# Antibody Fv variants against a bacterial response regulator

The target is a bacterial response regulator, or one domain of it.

Target sequence: MFKGRRYLVAEDNQINRIILTEMLTERGATLEQAQNGKEAVELFAESEPQRFDAVLMDAMMPVMDGYEATRAIRKLPRPDAQTTPIVALTANAYADDVKKALDSGMNAHVGKPFKIADLAKALDELQRDDDR

Starting Fv, with heavy and light chains each numbered sequentially: VH: DVQLQESGPSLVKPSQTLSLTCSVTGDSIDDGFWSWIRKFPGNRLEYMGYVSFRGNTYYNPSLKSRISITRDTSKNQYYLDLNSVTTEDTATYYCANENFEYWGQGTLVTVSA VL: DIVLTQSPATLSVTPGNSVSLSCRASQSIRNGLHWYQQKSHESPRLLIKYASTLMSGIPSRFSGSGSGTDFTLSINSVETEDFGMYFCQQDNRLPLTFGGGTKLEIK

Modelled complex:
Amino acid sequence: MFKGRRYLVAEDNQINRIILTEMLTERGATLEQAQNGKEAVELFAESEPQRFDAVLMDAMMPVMDGYEATRAIRKLPRPDAQTTPIVALTANAYADDVKKALDSGMNAHVGKPFKIADLAKALDELQRDDDR
Amino acid sequence: DVQLQESGPSLVKPSQTLSLTCSVTGDSIDDGFWSWIRKFPGNRLEYMGYVSFRGNTYYNPSLKSRISITRDTSKNQYYLDLNSVTTEDTATYYCANENFEYWGQGTLVTVSA
Amino acid sequence: DIVLTQSPATLSVTPGNSVSLSCRASQSIRNGLHWYQQKSHESPRLLIKYASTLMSGIPSRFSGSGSGTDFTLSINSVETEDFGMYFCQQDNRLPLTFGGGTKLEIK
Repeated sequence: MFKGRRYLVAEDNQINRIILTEMLTERGATLEQAQNGKEAVELFAESEPQRFDAVLMDAMMPVMDGYEATRAIRKLPRPDAQTTPIVALTANAYADDVKKALDSGMNAHVGKPFKIADLAKALDELQRDDDR
Repeated sequence: DVQLQESGPSLVKPSQTLSLTCSVTGDSIDDGFWSWIRKFPGNRLEYMGYVSFRGNTYYNPSLKSRISITRDTSKNQYYLDLNSVTTEDTATYYCANENFEYWGQGTLVTVSA
Repeated sequence: DIVLTQSPATLSVTPGNSVSLSCRASQSIRNGLHWYQQKSHESPRLLIKYASTLMSGIPSRFSGSGSGTDFTLSINSVETEDFGMYFCQQDNRLPLTFGGGTKLEIK
């Protein structure tokens, strides 16, 4: 359940941002938006600790891609930088793409186009460990 | 399997409203985004707009607010209304799902006096 | 609006030969480019999503490449069933836009 959760969403594609916003806010989530990886890192770095329940990170973005952005977040000097769930948003679900996401420090992946059931399952399983 | 099918008149007079129905089976329009696209003579495709599972709409500005897309979730149908048509609106009209993986068969609508 | 320019407008090919179709965007759309085939009296068929991801059930002789503004659809060893219209489409920015198409025809 997304109710009361706060997500950082990094997605350059306008349609995909609209889709994610409608899906998650319909279910009670609050979103903060980034249009590239650099913006995502900046928003995370400037946030107070524990602000985000998860980061939804498009793998393919301009300026700084999602893998670079994930590695940058994981290196920030704050404890939640290592523990905040980061979910890859990918066009492909091939094993090499999944391995690349995991190697960068992402915790799960969801394929495009998004289905709410897949997104809910990925986020619920990650957030269950941090039950709030 | 998801299937979409357009229905409506094949001939509409200028200045009237073109009204089409898209019937969806194998999926619910309470999930995802549902679109209308048209193809003009000469093979030019134009995206017209969508209605979302929340009932939100987007309309291509090129249609100058003549367009309305609505839905009836109890019938699993969504609709296109295009007002004040001219002969330039003669096209094959398609409905399609969110990622454009599934399209209807298309219906040719001719606007003629 | 993002303009997609497809070239050539018509491509004549003998079955068995390979071809490449070009789509250029007026500004960067990253990988938000999709390819469709449309045969006479049929609806469009999605071949490739996000520049390079082949849809299930599409023959492996089809492939896509490119990012940013320049995109290519390649057909290795064209078969007679491949003749028809090919369109590119972007979804990176609203309104969604289509290219003008390339007609693939028998030489």

All structures and binding outcomes described here are computed predictions, not measurements.

## Light CDR3 and the heavy-chain loops

The first variant has asparagine in place of heavy Arg54 and methionine in place of light Leu94. The arginine packs against target Glu22, hydrogen-bonds to Thr25 and forms a salt bridge with Glu26; the leucine rests on target Gln14 and hydrogen-bonds to it through the backbone. Predicted binding is much weaker than for the starting design, which serves as the reference. No reliable pose emerges, and either replacement could be responsible.

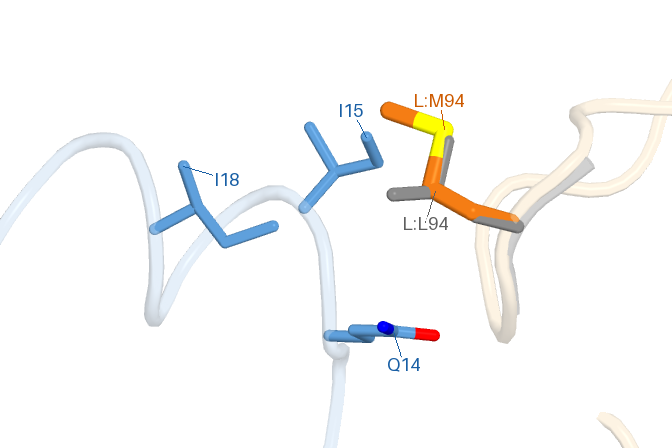
Methionine (orange) in place of light Leu94 (gray), overlaid on the reference pose near target Gln14, Ile15 and Ile18 (blue). Throughout, dashed lines are the polar contacts of just the one model drawn; the discussion ignores those that don't recur across predictions.

Proline in place of heavy Asn56, which hydrogen-bonds to target Glu22, is combined with arginine in place of light Leu94. The pair is predicted to destabilize the complex greatly, leaving the pose uncertain. Proline cannot donate that hydrogen bond, and arginine brings charge near the target's isoleucines.

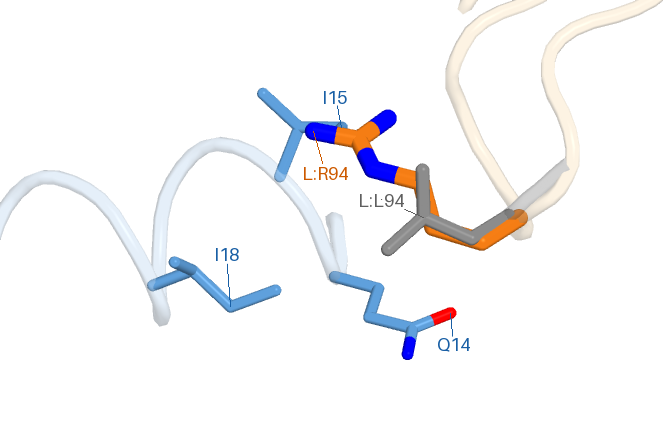
Arginine in place of light Leu94, overlaid on the reference pose near target Gln14, Ile15 and Ile18.

Next, alanine stands in place of heavy Glu98, which touches target Ile19, and asparagine in place of light Leu94. Predicted binding is far weaker, with no dependable pose. Both side chains are shorter or more polar, which may leave nonpolar target surface uncovered.

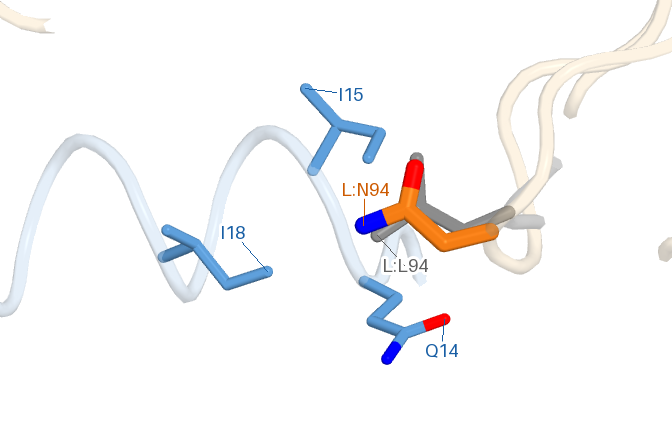
Asparagine in place of light Leu94, with target Gln14, Ile15 and Ile18.

Heavy Phe53 lies against target Glu22, Met23 and Glu26. Tyrosine in its place, with aspartate in place of light Leu94, is predicted to diminish binding sharply. The Fv cannot be placed confidently, so the hydroxyl's effect is unknown.

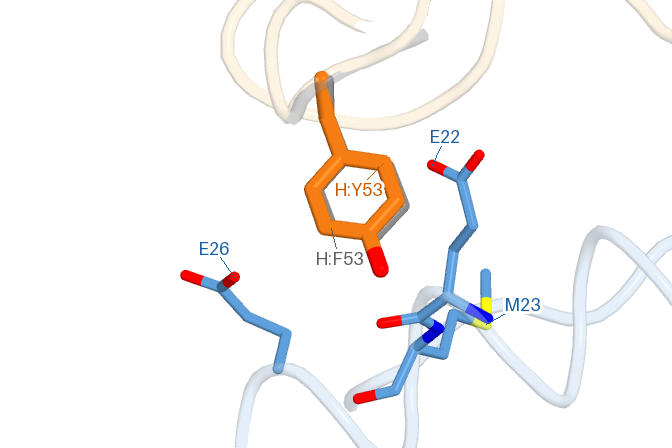
Tyrosine in place of heavy Phe53, overlaid on the reference pose near target Glu22, Met23 and Glu26.

Another variant has leucine in place of heavy Asp31, which makes no steady contact, and glutamine in place of light Arg93. That arginine forms a salt bridge and a hydrogen bond with target Asp12, though it also approaches the like-charged Arg17. Predicted binding is much weaker and the pose unresolved, possibly because the charge pairing with Asp12 is lost.

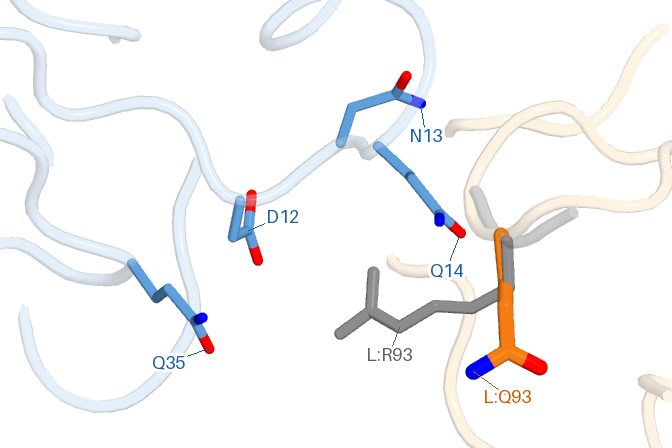
Glutamine in place of light Arg93, with target Asp12, Asn13, Gln14 and Gln35.

## The target's helix face and neighboring loops

Heavy Phe33 packs against target Ile18, Ile19 and Glu22, while light Asn92 forms a backbone hydrogen bond with target Gln14. With tyrosine and glycine in their respective places, predicted binding is about the same. The pose differs, however: the tyrosine meets target Asn13, Ile15 and Asn16, hydrogen-bonding to the last, and the glycine grazes Ile18. The reference is retained.

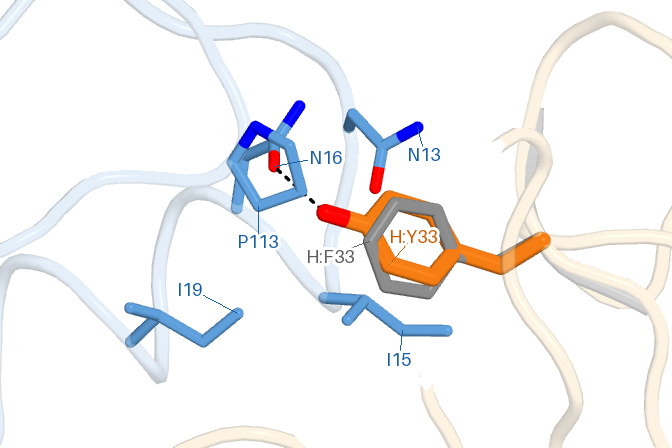
Tyrosine in place of heavy Phe33, with the earlier binder overlaid on the new pose near target Asn13, Ile15 and Asn16.

Serine in place of heavy Asn56, a partner of target Glu22, accompanies lysine in place of light Arg30. The arginine forms salt bridges with target Asp12 and Asp58 and touches the Met60–Pro62 loop. Predicted binding is essentially unchanged. Serine keeps the Glu22 hydrogen bond and lysine keeps Asp12 and Pro62, suggesting that the arginine's other contacts are dispensable.

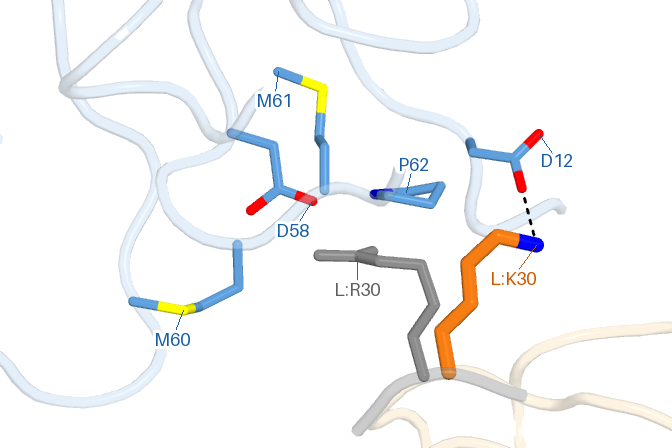
Lysine in place of light Arg30, with target Asp12, Asp58 and Met60–Pro62.

Asparagine in place of heavy Phe53, the ring on target Met23, is paired with tryptophan in place of light Leu94, beside target Gln14. This is predicted to destabilize the complex severely. No credible pose results; lost packing at one site or crowding at the other could explain it.

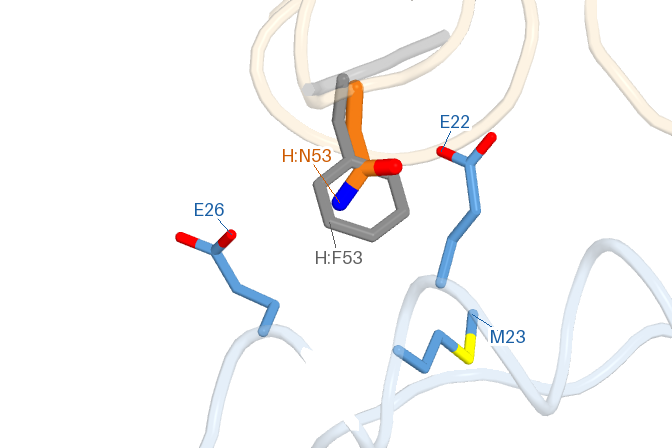
Asparagine in place of heavy Phe53, overlaid on the reference pose near target Glu22, Met23 and Glu26.

Heavy Tyr50 only brushes target Ile15 and Ile18, and light Leu96 has no steady contact. With glutamate in place of the tyrosine and phenylalanine in place of the leucine, predicted binding is far weaker. The pose is undetermined, perhaps because a carboxylate is ill-suited to these nonpolar neighbors.

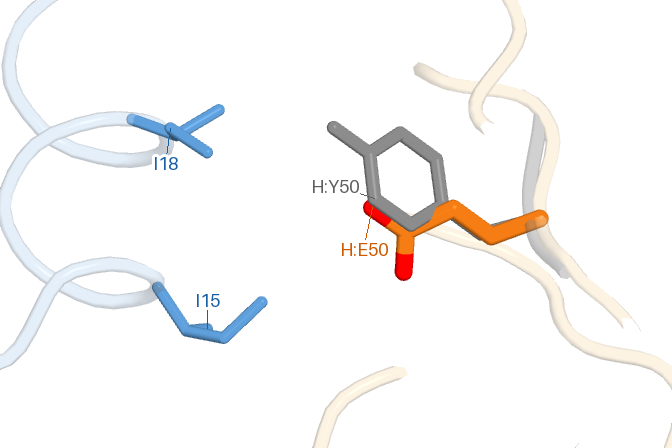
Glutamate in place of heavy Tyr50, overlaid on the reference pose near target Ile15 and Ile18.

The following variant puts asparagine in place of both heavy Asp30, which has no steady contact, and light Asp91, which hydrogen-bonds to target Asn13 through backbone and side chain. Predicted binding holds level. Only the backbone bond persists, so the carboxylate appears nonessential. The starting design remains the reference.

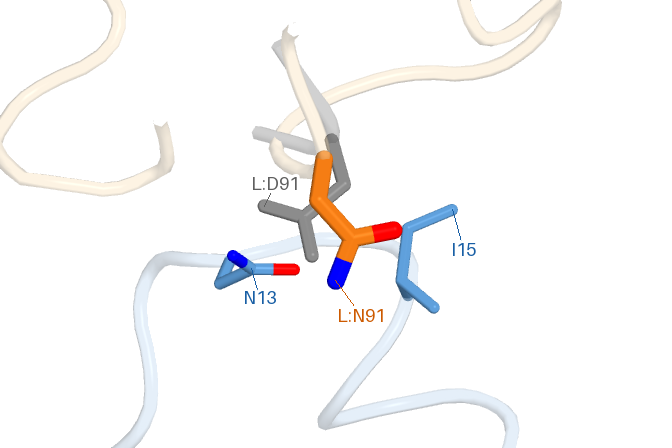
Asparagine in place of light Asp91, with target Asn13 and Ile15.

## Heavy CDR3 and the surrounding contacts

Leucine in place of heavy Phe33, on target Ile18, Ile19 and Glu22, comes with tyrosine in place of heavy Asn99, on target Pro113. The combination is predicted to stabilize the complex and becomes the reference. Leucine contacts target Ile15 and Ile19, while tyrosine spans Ile19 and Pro113 and hydrogen-bonds to Asn16. Better coverage of this nonpolar patch may outweigh the loss of heavy Asn56's packing on target Glu22 and light Arg30's salt bridge with target Asp58.

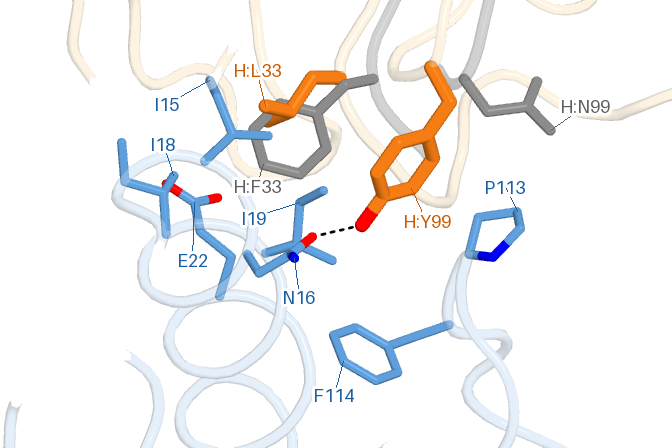
Leucine in place of heavy Phe33 and tyrosine in place of heavy Asn99, with target Ile15, Asn16, Ile19 and Pro113.

Light Arg30 still engages target Asp12 and Met60–Pro62, and light Thr53 touches target Asn92. Serine in place of the arginine and valine in place of the threonine are predicted to boost binding, and both are carried forward. Serine only skims target Asp12 and Met60, valine packs against target Ala91, and light Asn92 gains a hydrogen bond to target Asp12. Nonpolar contact with the alanine may help, as may shedding a long, flexible side chain.

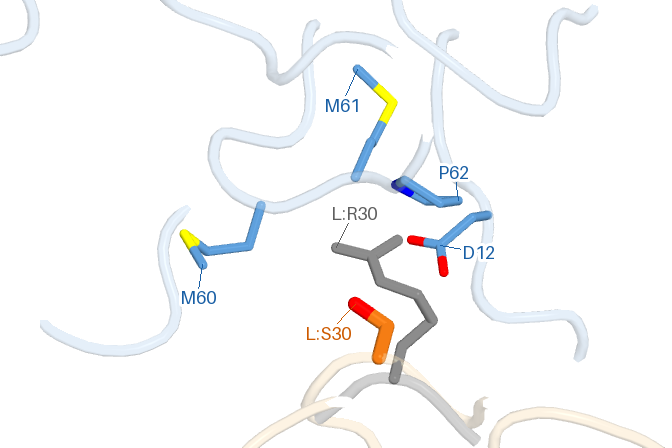
Serine in place of light Arg30, with target Asp12 and Met60–Pro62.

Isoleucine in place of heavy Glu98, on target Ile19, is tested with lysine in place of light Asn92, which hydrogen-bonds to target Asp12 and Gln14. Predicted binding is comparable, and neither is adopted. Isoleucine takes over the target Ile15 contact from heavy Leu33; lysine forms a salt bridge with target Asp12 and keeps the backbone bond. Their effects may be small or may cancel.

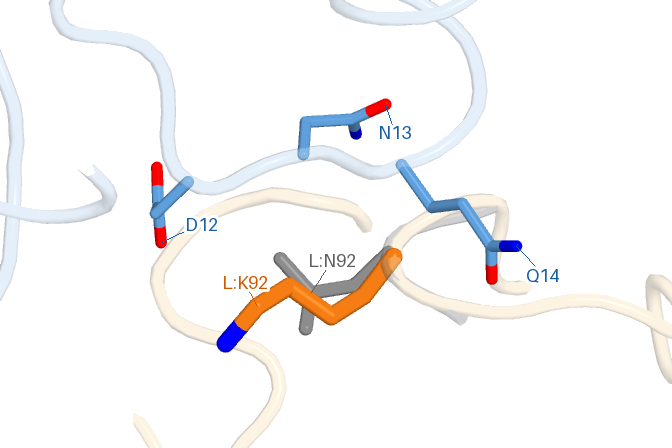
Lysine in place of light Asn92, with target Asp12, Asn13 and Gln14.

Lysine in place of light Asn92 returns, now with phenylalanine in place of heavy Leu33, which touches target Ile15 and Ile19. Predicted binding is weaker. The salt bridge forms again and the ring regains its original contacts, but heavy position 33 and light Leu94 and Leu96 all lose touch with target Ile15. Uncovering that residue is a plausible cost.

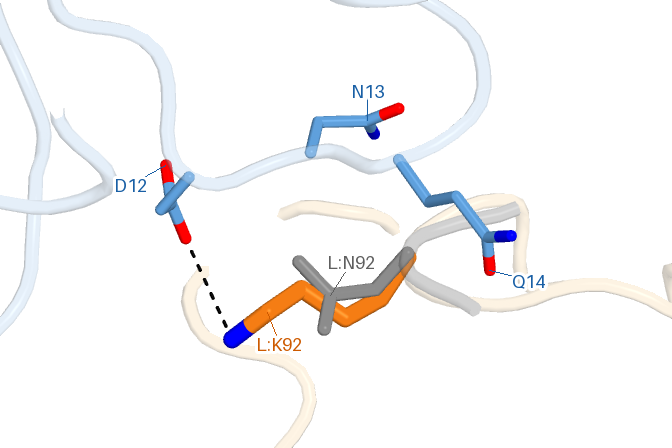
Lysine in place of light Asn92, alongside target Asp12, Asn13 and Gln14.

Phenylalanine in place of heavy Leu33 is then combined with isoleucine in place of heavy Glu98, both positions bordering target Ile19. Predicted binding is stronger, making this the reference. Isoleucine covers target Ile15 and Ile19, while phenylalanine reaches Ile18, Ile19 and Glu22. Heavy Tyr99 trades its hydrogen bond to target Asn16 for one to the Phe114 backbone, and light Val53 adds contact with target Asn92. If effects are roughly additive, these overlapping pairs suggest that the isoleucine helps and the lysine hinders.

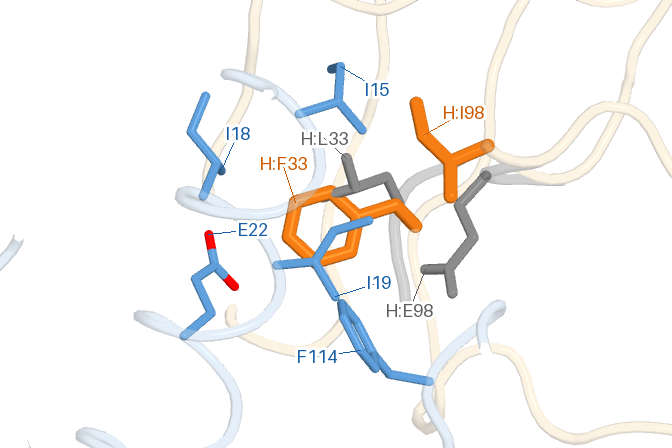
Phenylalanine in place of heavy Leu33 and isoleucine in place of heavy Glu98, with target Ile15, Ile18, Ile19 and Glu22.

## Heavy CDR2 and the pocket around target Ile15

Threonine in place of heavy Arg54, the salt-bridge partner of target Glu26, joins phenylalanine in place of light Leu96, which now touches target Ile15. Predicted binding is little changed, and the reference stands. Threonine hydrogen-bonds to target Glu22, perhaps offsetting the lost bridge. Phenylalanine keeps the Ile15 contact, which heavy Tyr50 and light Asp91 gain and light Leu94 loses. This tolerance points to the glutamate as the likelier problem in the earlier pairing with heavy Tyr50's replacement.

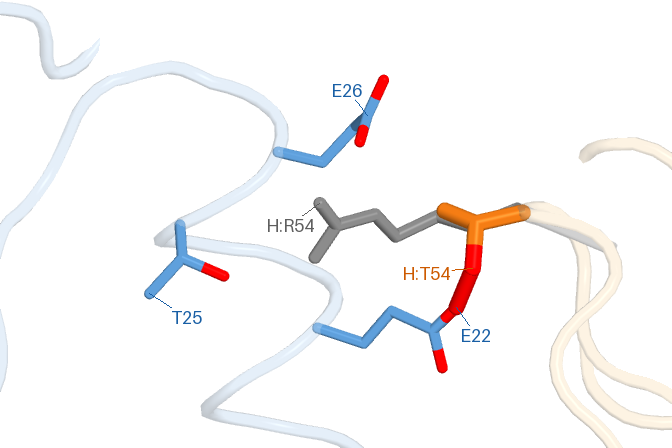
Threonine in place of heavy Arg54, with target Glu22, Thr25 and Glu26.

Aspartate in place of heavy Ile98, on target Ile15 and Ile19, is paired with phenylalanine in place of light Leu94, on target Gln14 and Ile15. The variant is predicted to diminish binding greatly. Phenylalanine keeps the leucine's contacts and adds target Ile18, but aspartate makes no steady contact, and heavy Tyr99 switches from target Phe114 back to Asn16. Lost nonpolar packing at heavy position 98 is a likely cause, although the phenylalanine may contribute.

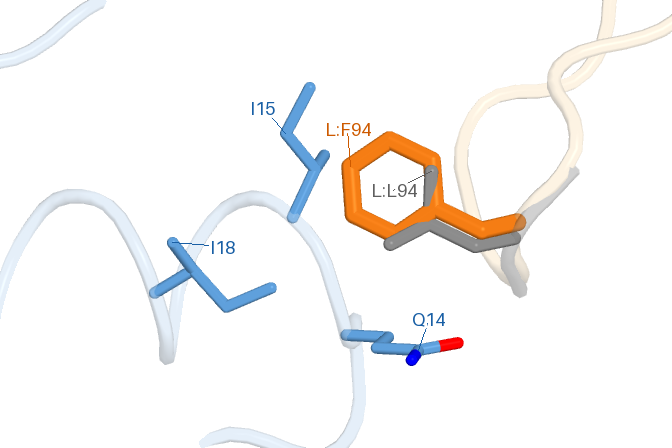
Phenylalanine in place of light Leu94, with target Gln14, Ile15 and Ile18.

## What the predictions favor

The best design carries heavy Ile98 and Tyr99 with light Ser30 and Val53. Its predicted binding is much stronger than that of the starting Fv, and its modelled interface is confident.

Final Fv: VH: DVQLQESGPSLVKPSQTLSLTCSVTGDSIDDGFWSWIRKFPGNRLEYMGYVSFRGNTYYNPSLKSRISITRDTSKNQYYLDLNSVTTEDTATYYCANIYFEYWGQGTLVTVSA VL: DIVLTQSPATLSVTPGNSVSLSCRASQSISNGLHWYQQKSHESPRLLIKYASVLMSGIPSRFSGSGSGTDFTLSINSVETEDFGMYFCQQDNRLPLTFGGGTKLEIK

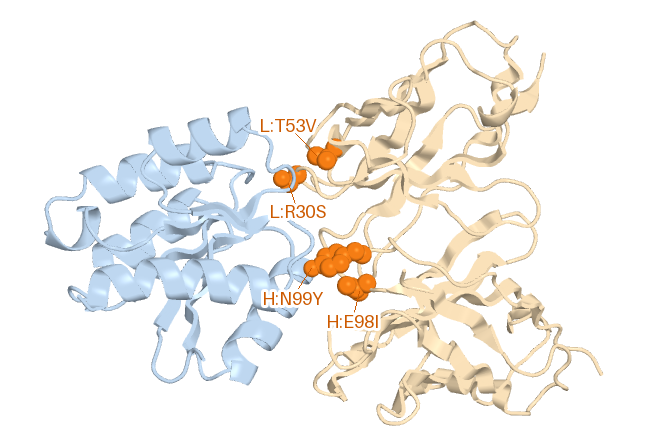
The final complex, with the target pale blue, the binder pale orange and side chains that differ from the start as orange spheres.

The predictions favor nonpolar coverage of target Ile15, Ile18 and Ile19, supplied by heavy Phe33 and Ile98 and light Leu94 and Leu96. Heavy Tyr99 extends this surface to target Pro113, and light Val53 covers target Ala91 beside light Tyr50.

Around that core, target Glu22 suits hydrogen-bond donors at heavy positions 52 and 56, with heavy Phe53 against target Met23. Light residues 91–94 hold target Asp12–Gln14, largely through backbone hydrogen bonds. Salt bridges from heavy Arg54 and light Arg30 appear replaceable, and adding one at light position 92 brings no predicted gain.

The predictions argue against acidic residues at heavy positions 50 and 98, and for keeping light Arg93 and Leu94. Every variant that replaces Leu94 has much weaker predicted binding, though none of these replacements is tested alone.